# Shaping a nanobody against a bacterial core-binding domain

A cysteine at the end of a helix, surrounded by leucines and followed by an arginine, marks this site on a bacterial core-binding (CB) domain-containing protein. A second helix and a proline-containing loop complete the surface. The binder is a nanobody of 116 residues.

Target sequence: MRAFRSDVLGFDAWCRGRGEQTVPARPEAIAAFLKDRGEKGAAPTWLARRKASLAKLHRLCRLPDPTVDDLVKLTLAALRREKGVAQKQAQP

Starting nanobody: QVQLVESGGGLVQPRGSLRLSCAASGFIDIILIMSWYRQAPGKEREMVSTIFLLGGSTNYSDSVKGRFTISRDNAKNTVYLHMNSLKPEDTAVYYCNAKDFDGSPWGQGTQVTVSS

Predicted structure:
């Protein structure tokens, strides 16, 4: 549970800096958060855990889960692909 | 463990107003949500209003939209339910619920009676 608390508070801090609400979260805000952290070097496994924690937060709050939105799913998938491509970009 | 105490219930005339308070005390970590629920005799407990303390957004059941307002004070350990345009259908025991990372404690409830 310590990871869940930390994940929620990290997203909350990010939302405050952008004028977004932490719960209920817009799918666009979650996607932007994951993209921002991924571009700053967060590993795909860390990003997936953040997505899972935000899903859990919404379930705890008895709200629809915004992370099932295609925007969030496709964003995470793209970030996973970029991580693999980035490791190969030293090849001509 | 968070402890919740409701107050402000009572007897009020139709179209009248009332303010309920829910004070949180005890071993308080971060509270994520504070909600008001109500239960009329013979009915299930139903959500009335919720305030999300991360970001401050609010939600209302359709039956109270436009009439009730949930708010918090500057200390952030107390939330209020401002009830306006009260109807006999609003007669119920009103309960405060908090959700934190570990649990979901309830208050003891406060009776609101709207006489006709």

All structures and all shifts in binding described here come from computation, and none has been checked by experiment. Residues are numbered sequentially along each chain, not by an antibody scheme. Each trial mutates the parent, meaning the best design so far.

## Trial 1: L54->T

The binder's L54, in CDR2, rests against the target's loop residue T22. With threonine in its place, the nanobody is predicted to bind worse and has no reliable pose. Threonine is shorter and more polar, so it may supply too little nonpolar surface.

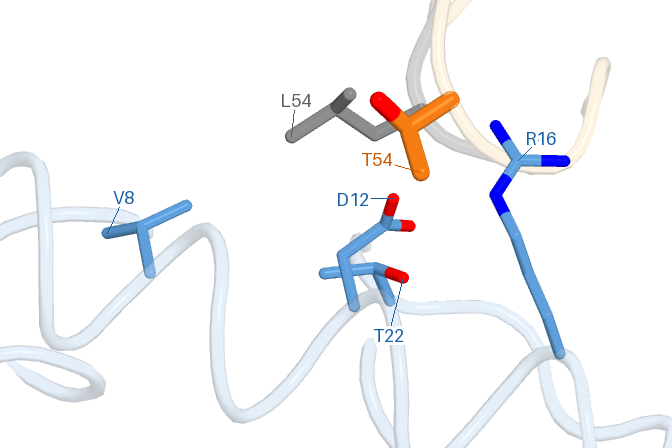
L54->T is overlaid on the parent's pose near target V8, D12, R16 and T22, with the old side chain gray, the new one orange and the target blue. In every panel, a dashed line is a polar contact in that particular model; the text follows the consensus of the predictions, so the two can differ.

## Trial 2: L54->F and G55->L

The leucine against target T22 becomes aromatic, and its neighbor G55, which has no stable target contact, becomes leucine. Predicted binding is reduced, and the pose is uncertain. Two larger side chains could crowd this turn, but either mutation alone might be responsible.

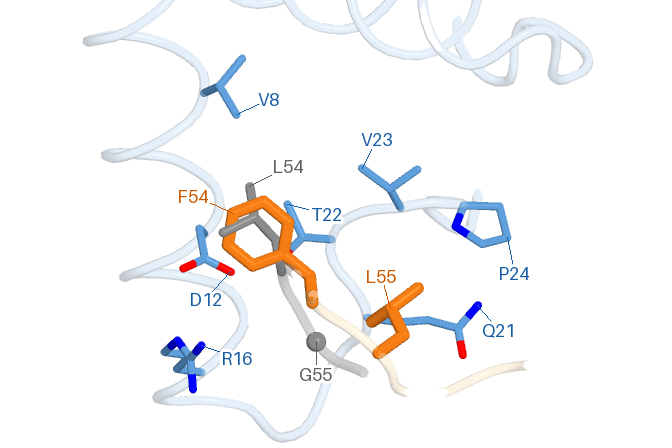
L54->F and G55->L are shown with target D12, R16 and the Q21 to P24 loop.

## Trial 3: L54->I

Isoleucine, an isomer of leucine, takes the position beside target T22. The result is a predicted loss, again without a dependable pose. Size and hydrophobicity hardly change, which suggests that shape matters: isoleucine branches next to the backbone, leucine one carbon farther out.

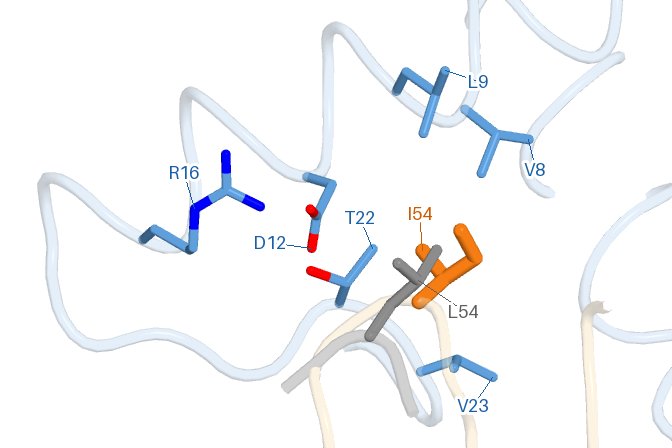
L54->I is shown with target V8, L9, D12, R16, T22 and V23.

## Trial 4: L54->A

Alanine trims the side chain touching target T22 to a methyl group. Predicted affinity decreases, and the binder's placement is unclear. Alanine probably lacks the reach of leucine.

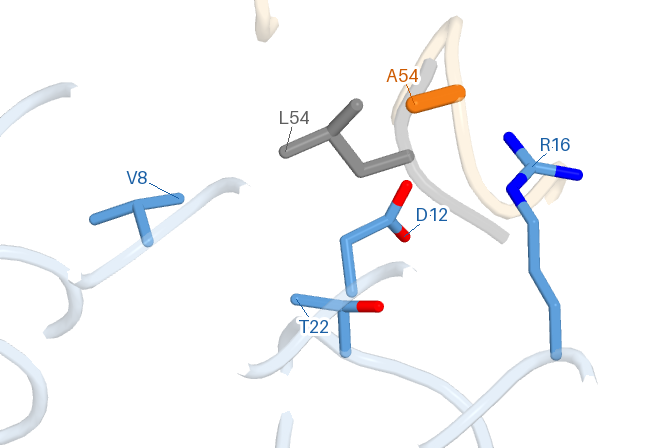
L54->A is overlaid on the parent's pose near target V8, D12, R16 and T22.

## Trial 5: L54->G and S57->R

Glycine removes the side chain at target T22, while arginine replaces the binder's S57, which grazes target Q21, V23 and P24. This variant is predicted to bind worse and cannot be placed with confidence. Losing leucine could be sufficient, so little is learned about the arginine.

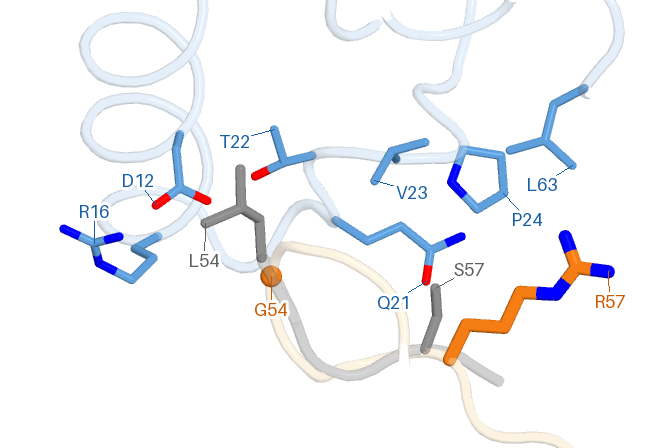
L54->G and S57->R are shown with target D12, R16, Q21 to P24 and L63.

## Trial 6: I33->A and F52->Y

The binder's I33, in CDR1, packs against target C61. Its F52, in CDR2, lies on the nonpolar patch formed by target V23, P24, C61 and L63. Predicted binding is greatly improved, and this variant becomes the parent.

A33 only brushes C61, and Y52 rests on V23 and L63. Elsewhere, the binder's D29 now packs against target R5, its salt-bridge partner in the starting design. A smaller residue at 33 may let the ring and nearby loops settle better, although the two mutations cannot be credited separately.

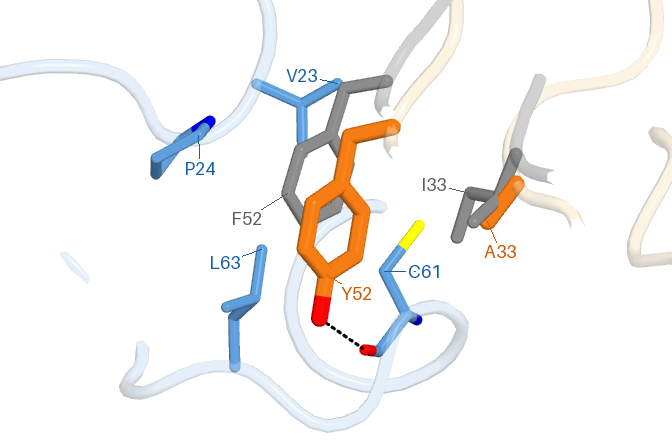
F52->Y and I33->A are shown with target V23, P24, C61 and L63.

## Trial 7: L32->N

The binder's L32, in CDR1, meets the target's helical L57. Asparagine there brings a large predicted loss and leaves no trustworthy pose. An amide is costly to bury without hydrogen-bond partners, and a leucine side chain offers none.

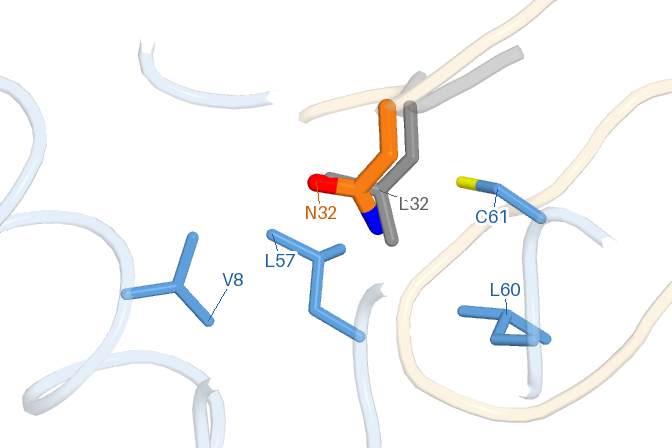
L32->N is shown with target V8, L57, L60 and C61.

## Trial 8: Y52->L

Leucine replaces the tyrosine that covers target V23 and L63. The modelled interface deteriorates sharply. L52 keeps V23 but loses L63, suggesting that a broad ring is needed to span the patch and that hydrophobicity alone is not enough.

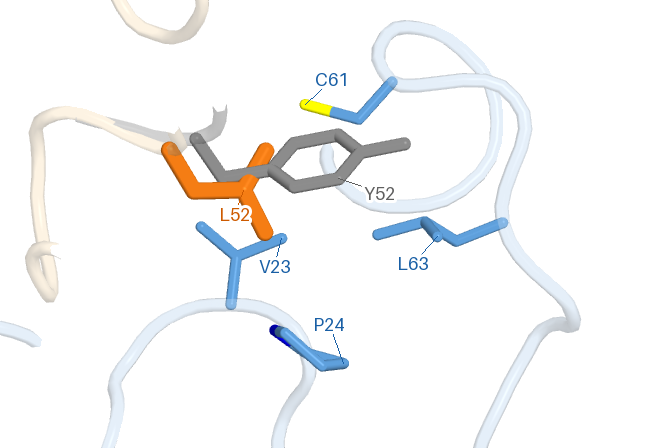
Y52->L is shown with target V23, P24, C61 and L63.

## Trial 9: G55->D and D100->M

The binder's G55 has no lasting contact, and its D100, in CDR3, only skims target L60. Together these mutations move a negative charge from CDR3 to CDR2. The nanobody is predicted to bind much worse, with an unresolved pose. Aspartate may be unwelcome beside the target loop, but the parent's contacts explain little, and methionine could also contribute.

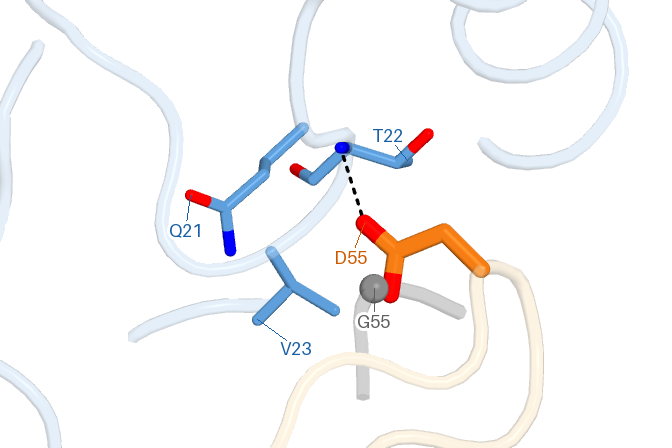
G55->D is shown with target Q21, T22 and V23.

## Trial 10: S57->V and K99->R

In this parent, the binder's S57 hydrogen-bonds to target Q21, and its K99, in CDR3, lies along target L60, C61 and R62. Predicted affinity increases, so both mutations are carried forward.

V57 packs against Q21 and P24. R99 touches C61, though its positive charge sits near that of R62, and the binder's L32 picks up target L60. Added nonpolar packing may outweigh the lost hydrogen bond and any repulsion, but neither mutation is tested alone.

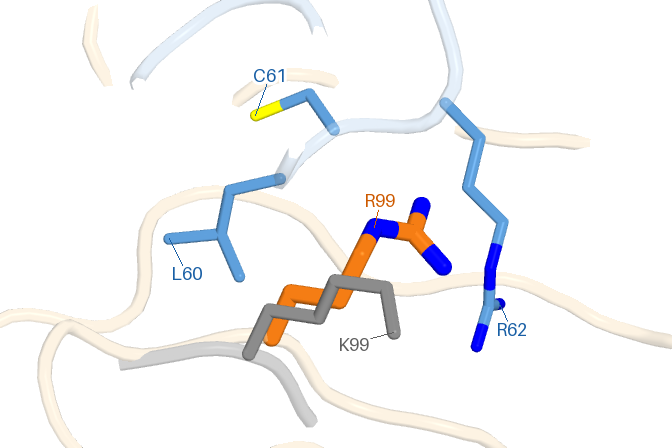
K99->R is shown with target L60, C61 and R62.

## Trial 11: Y52->N and R99->W

The binder's Y52 now spans target V23, P24, C61 and L63, while its R99 lies against C61 near R62. Predicted binding is severely reduced, and no convincing pose emerges. Losing the ring is a plausible cause, given trial 8, and the rigid bulk of tryptophan may add to it.

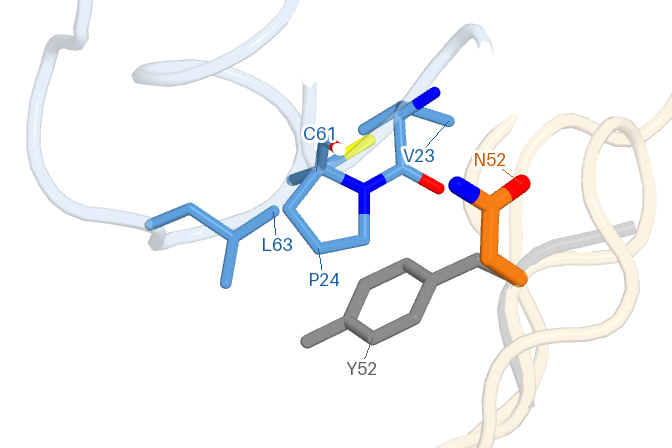
Y52->N is overlaid on the parent's pose near target V23, P24, C61 and L63.

## Trial 12: L54->T and F101->L

The binder's L54 contacts target T22, and its F101, in CDR3, covers F4, R5 and V8 on the target's first helix. The pair produces a large predicted loss.

T54 merely grazes target D12, and L101 keeps F4 and R5 but loses V8. New packing of binder I30 on target R5 and binder L53 on target D12 does not compensate. Threonine was unfavorable alone in trial 1, so the share due to L101 is uncertain.

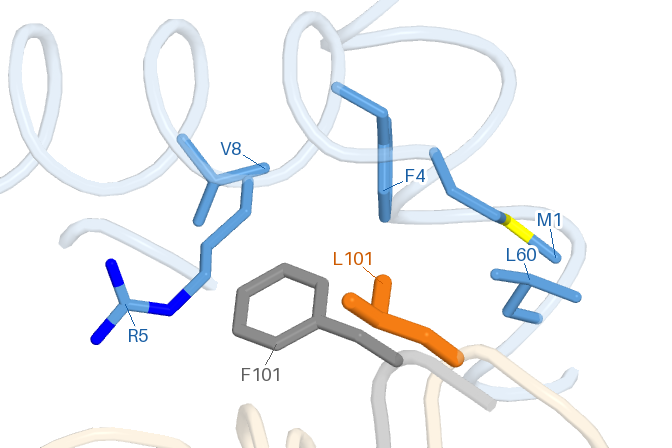
F101->L is shown with target M1, F4, R5, V8 and L60.

## Trial 13: D100->G

Glycine replaces the aspartate that lightly touches target L60. Predicted binding is essentially unchanged, and the parent stays. G100 is just as marginal to the interface, while the binder's L54 gains a contact with target D12. The aspartate side chain appears to contribute little.

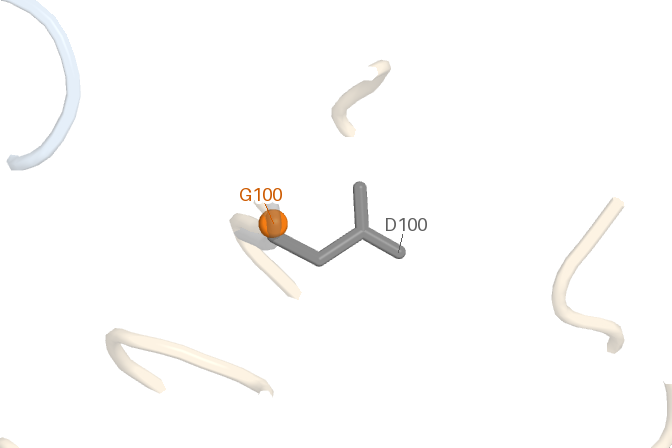
D100->G is shown with no target residue close enough to draw.

## Trial 14: G103->S

The binder's G103, in CDR3, makes no persistent contact with the target. With serine there, the nanobody is predicted to bind better and becomes the parent.

S103 makes no steady contact either. However, the binder's R99 now packs on target L60 and no longer crowds the charge of R62, while binder L32 gives up L60. Serine allows fewer backbone conformations than glycine, so it may act indirectly by steadying CDR3.

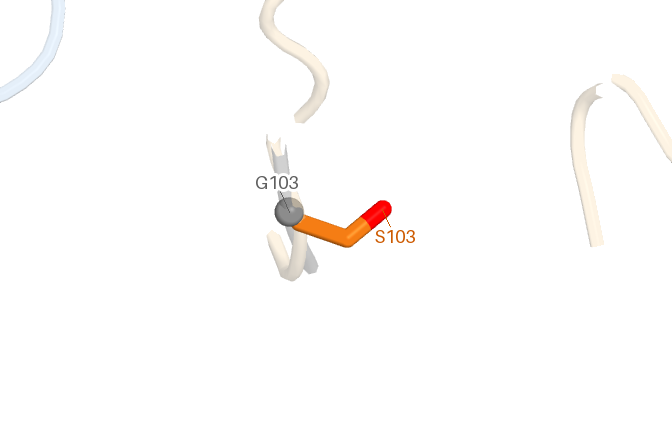
G103->S is shown with no target residue close enough to draw.

## Trial 15: N97->L

The binder's N97, at the base of CDR3, hydrogen-bonds to target R62. Leucine is similar in size but nonpolar, and the modelled interface deteriorates.

L97 has no stable contact, and the binder's R99 loses its packing on L60 and again approaches R62. The hydrogen bond may therefore also help hold the two arginines apart.

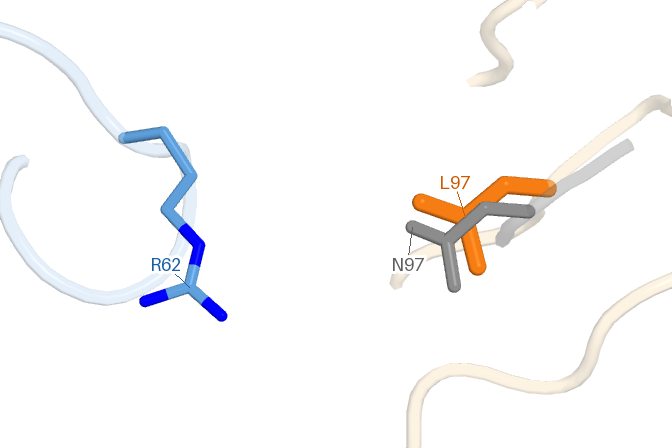
N97->L is shown with target R62.

## Trial 16: A33->L and F101->L

The binder's A33 is in slight contact with target C61, and its F101 lies across target F4, R5, V8 and L9. With leucine at both positions, predicted affinity decreases.

L33 packs on C61, and binder L32 gains target L60 and C61, but binder Y52 loses P24. L101 touches target M1, F4 and R5, giving up V8 and L9. Bulk at 33 may displace the tyrosine, or the missing ring at 101 may be the main cost.

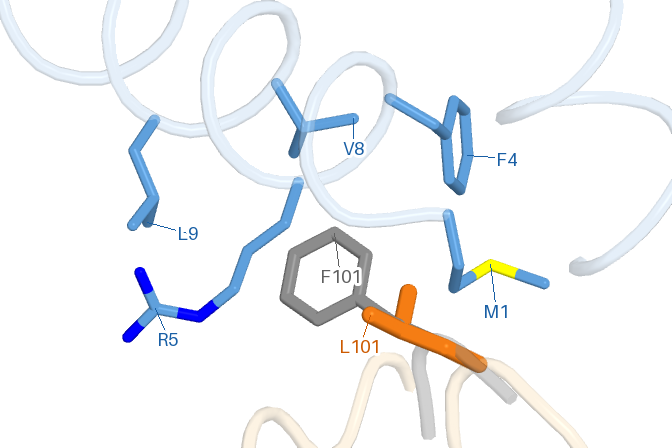
F101->L is shown with target M1, F4, R5, V8 and L9.

## Trial 17: L53->I and R99->K

The binder's L53, in CDR2, has no regular contact. Its R99 packs on target L60 and hydrogen-bonds to that residue's backbone. The outcome is a predicted loss.

I53 also stays off the target. K99 retains the packing but lacks the hydrogen bond, and its charge lies near R62. Arginine's wider hydrogen-bonding group may suit this helix end better, although an effect of I53 on CDR2 is possible too.

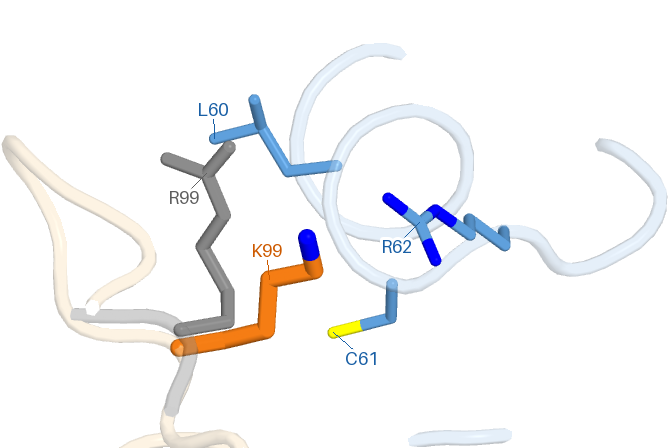
R99->K is shown with target L60, C61 and R62.

## Trial 18: G55->S

Serine adds a hydroxymethyl group to the binder's G55, which has no firm contact with the nearby target loop. Predicted binding is improved, and the mutation is kept.

S55 packs against target Q21 and hydrogen-bonds to the backbone of V23. A small, neutral, polar side chain seems to fit here. The larger leucine and charged aspartate appeared only alongside other mutations, so the evidence against them is weaker.

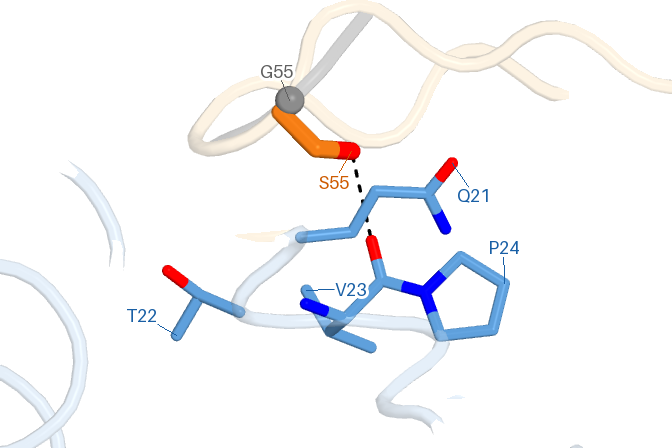
G55->S is shown with target Q21, T22, V23 and P24.

## The final design

The best design is that of trial 18, carrying I33->A, F52->Y, G55->S, S57->V, K99->R and G103->S. It is predicted to bind much better than the starting nanobody, with a confidently modelled interface.

Final nanobody: QVQLVESGGGLVQPRGSLRLSCAASGFIDIILAMSWYRQAPGKEREMVSTIYLLSGVTNYSDSVKGRFTISRDNAKNTVYLHMNSLKPEDTAVYYCNARDFDSSPWGQGTQVTVSS

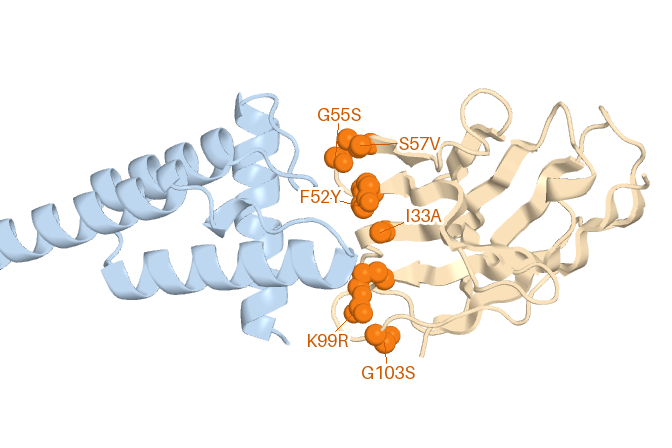
The final complex has the target in pale blue, the binder in pale orange and side chains that differ from the start as orange spheres.

## What this target wants from a binder

The predictions favor an aromatic ring at binder position 52, over target V23, P24 and L63, and probably another at 101, over F4, R5, V8 and L9. They favor leucine at 32, against target L57, and at 54, where it packs on D12 and T22 while its backbone hydrogen-bonds to R16. Binder D29 and I30 engage target R5 and L9, though neither is varied.

Around this packing, they favor small serine at 55 for the backbone of V23 and asparagine at 97 for R62, which the framework's Y37 also hydrogen-bonds. Serine at 103 seems to help indirectly. Alanine at 33, valine at 57 and arginine at 99 are supported only in combination with other mutations.

The predictions disfavor shortening or reshaping L54, making position 32 polar, removing the ring at 52 and losing the hydrogen bond at 97. A positive side chain at 99 appears best directed toward the backbone of L60 and away from R62.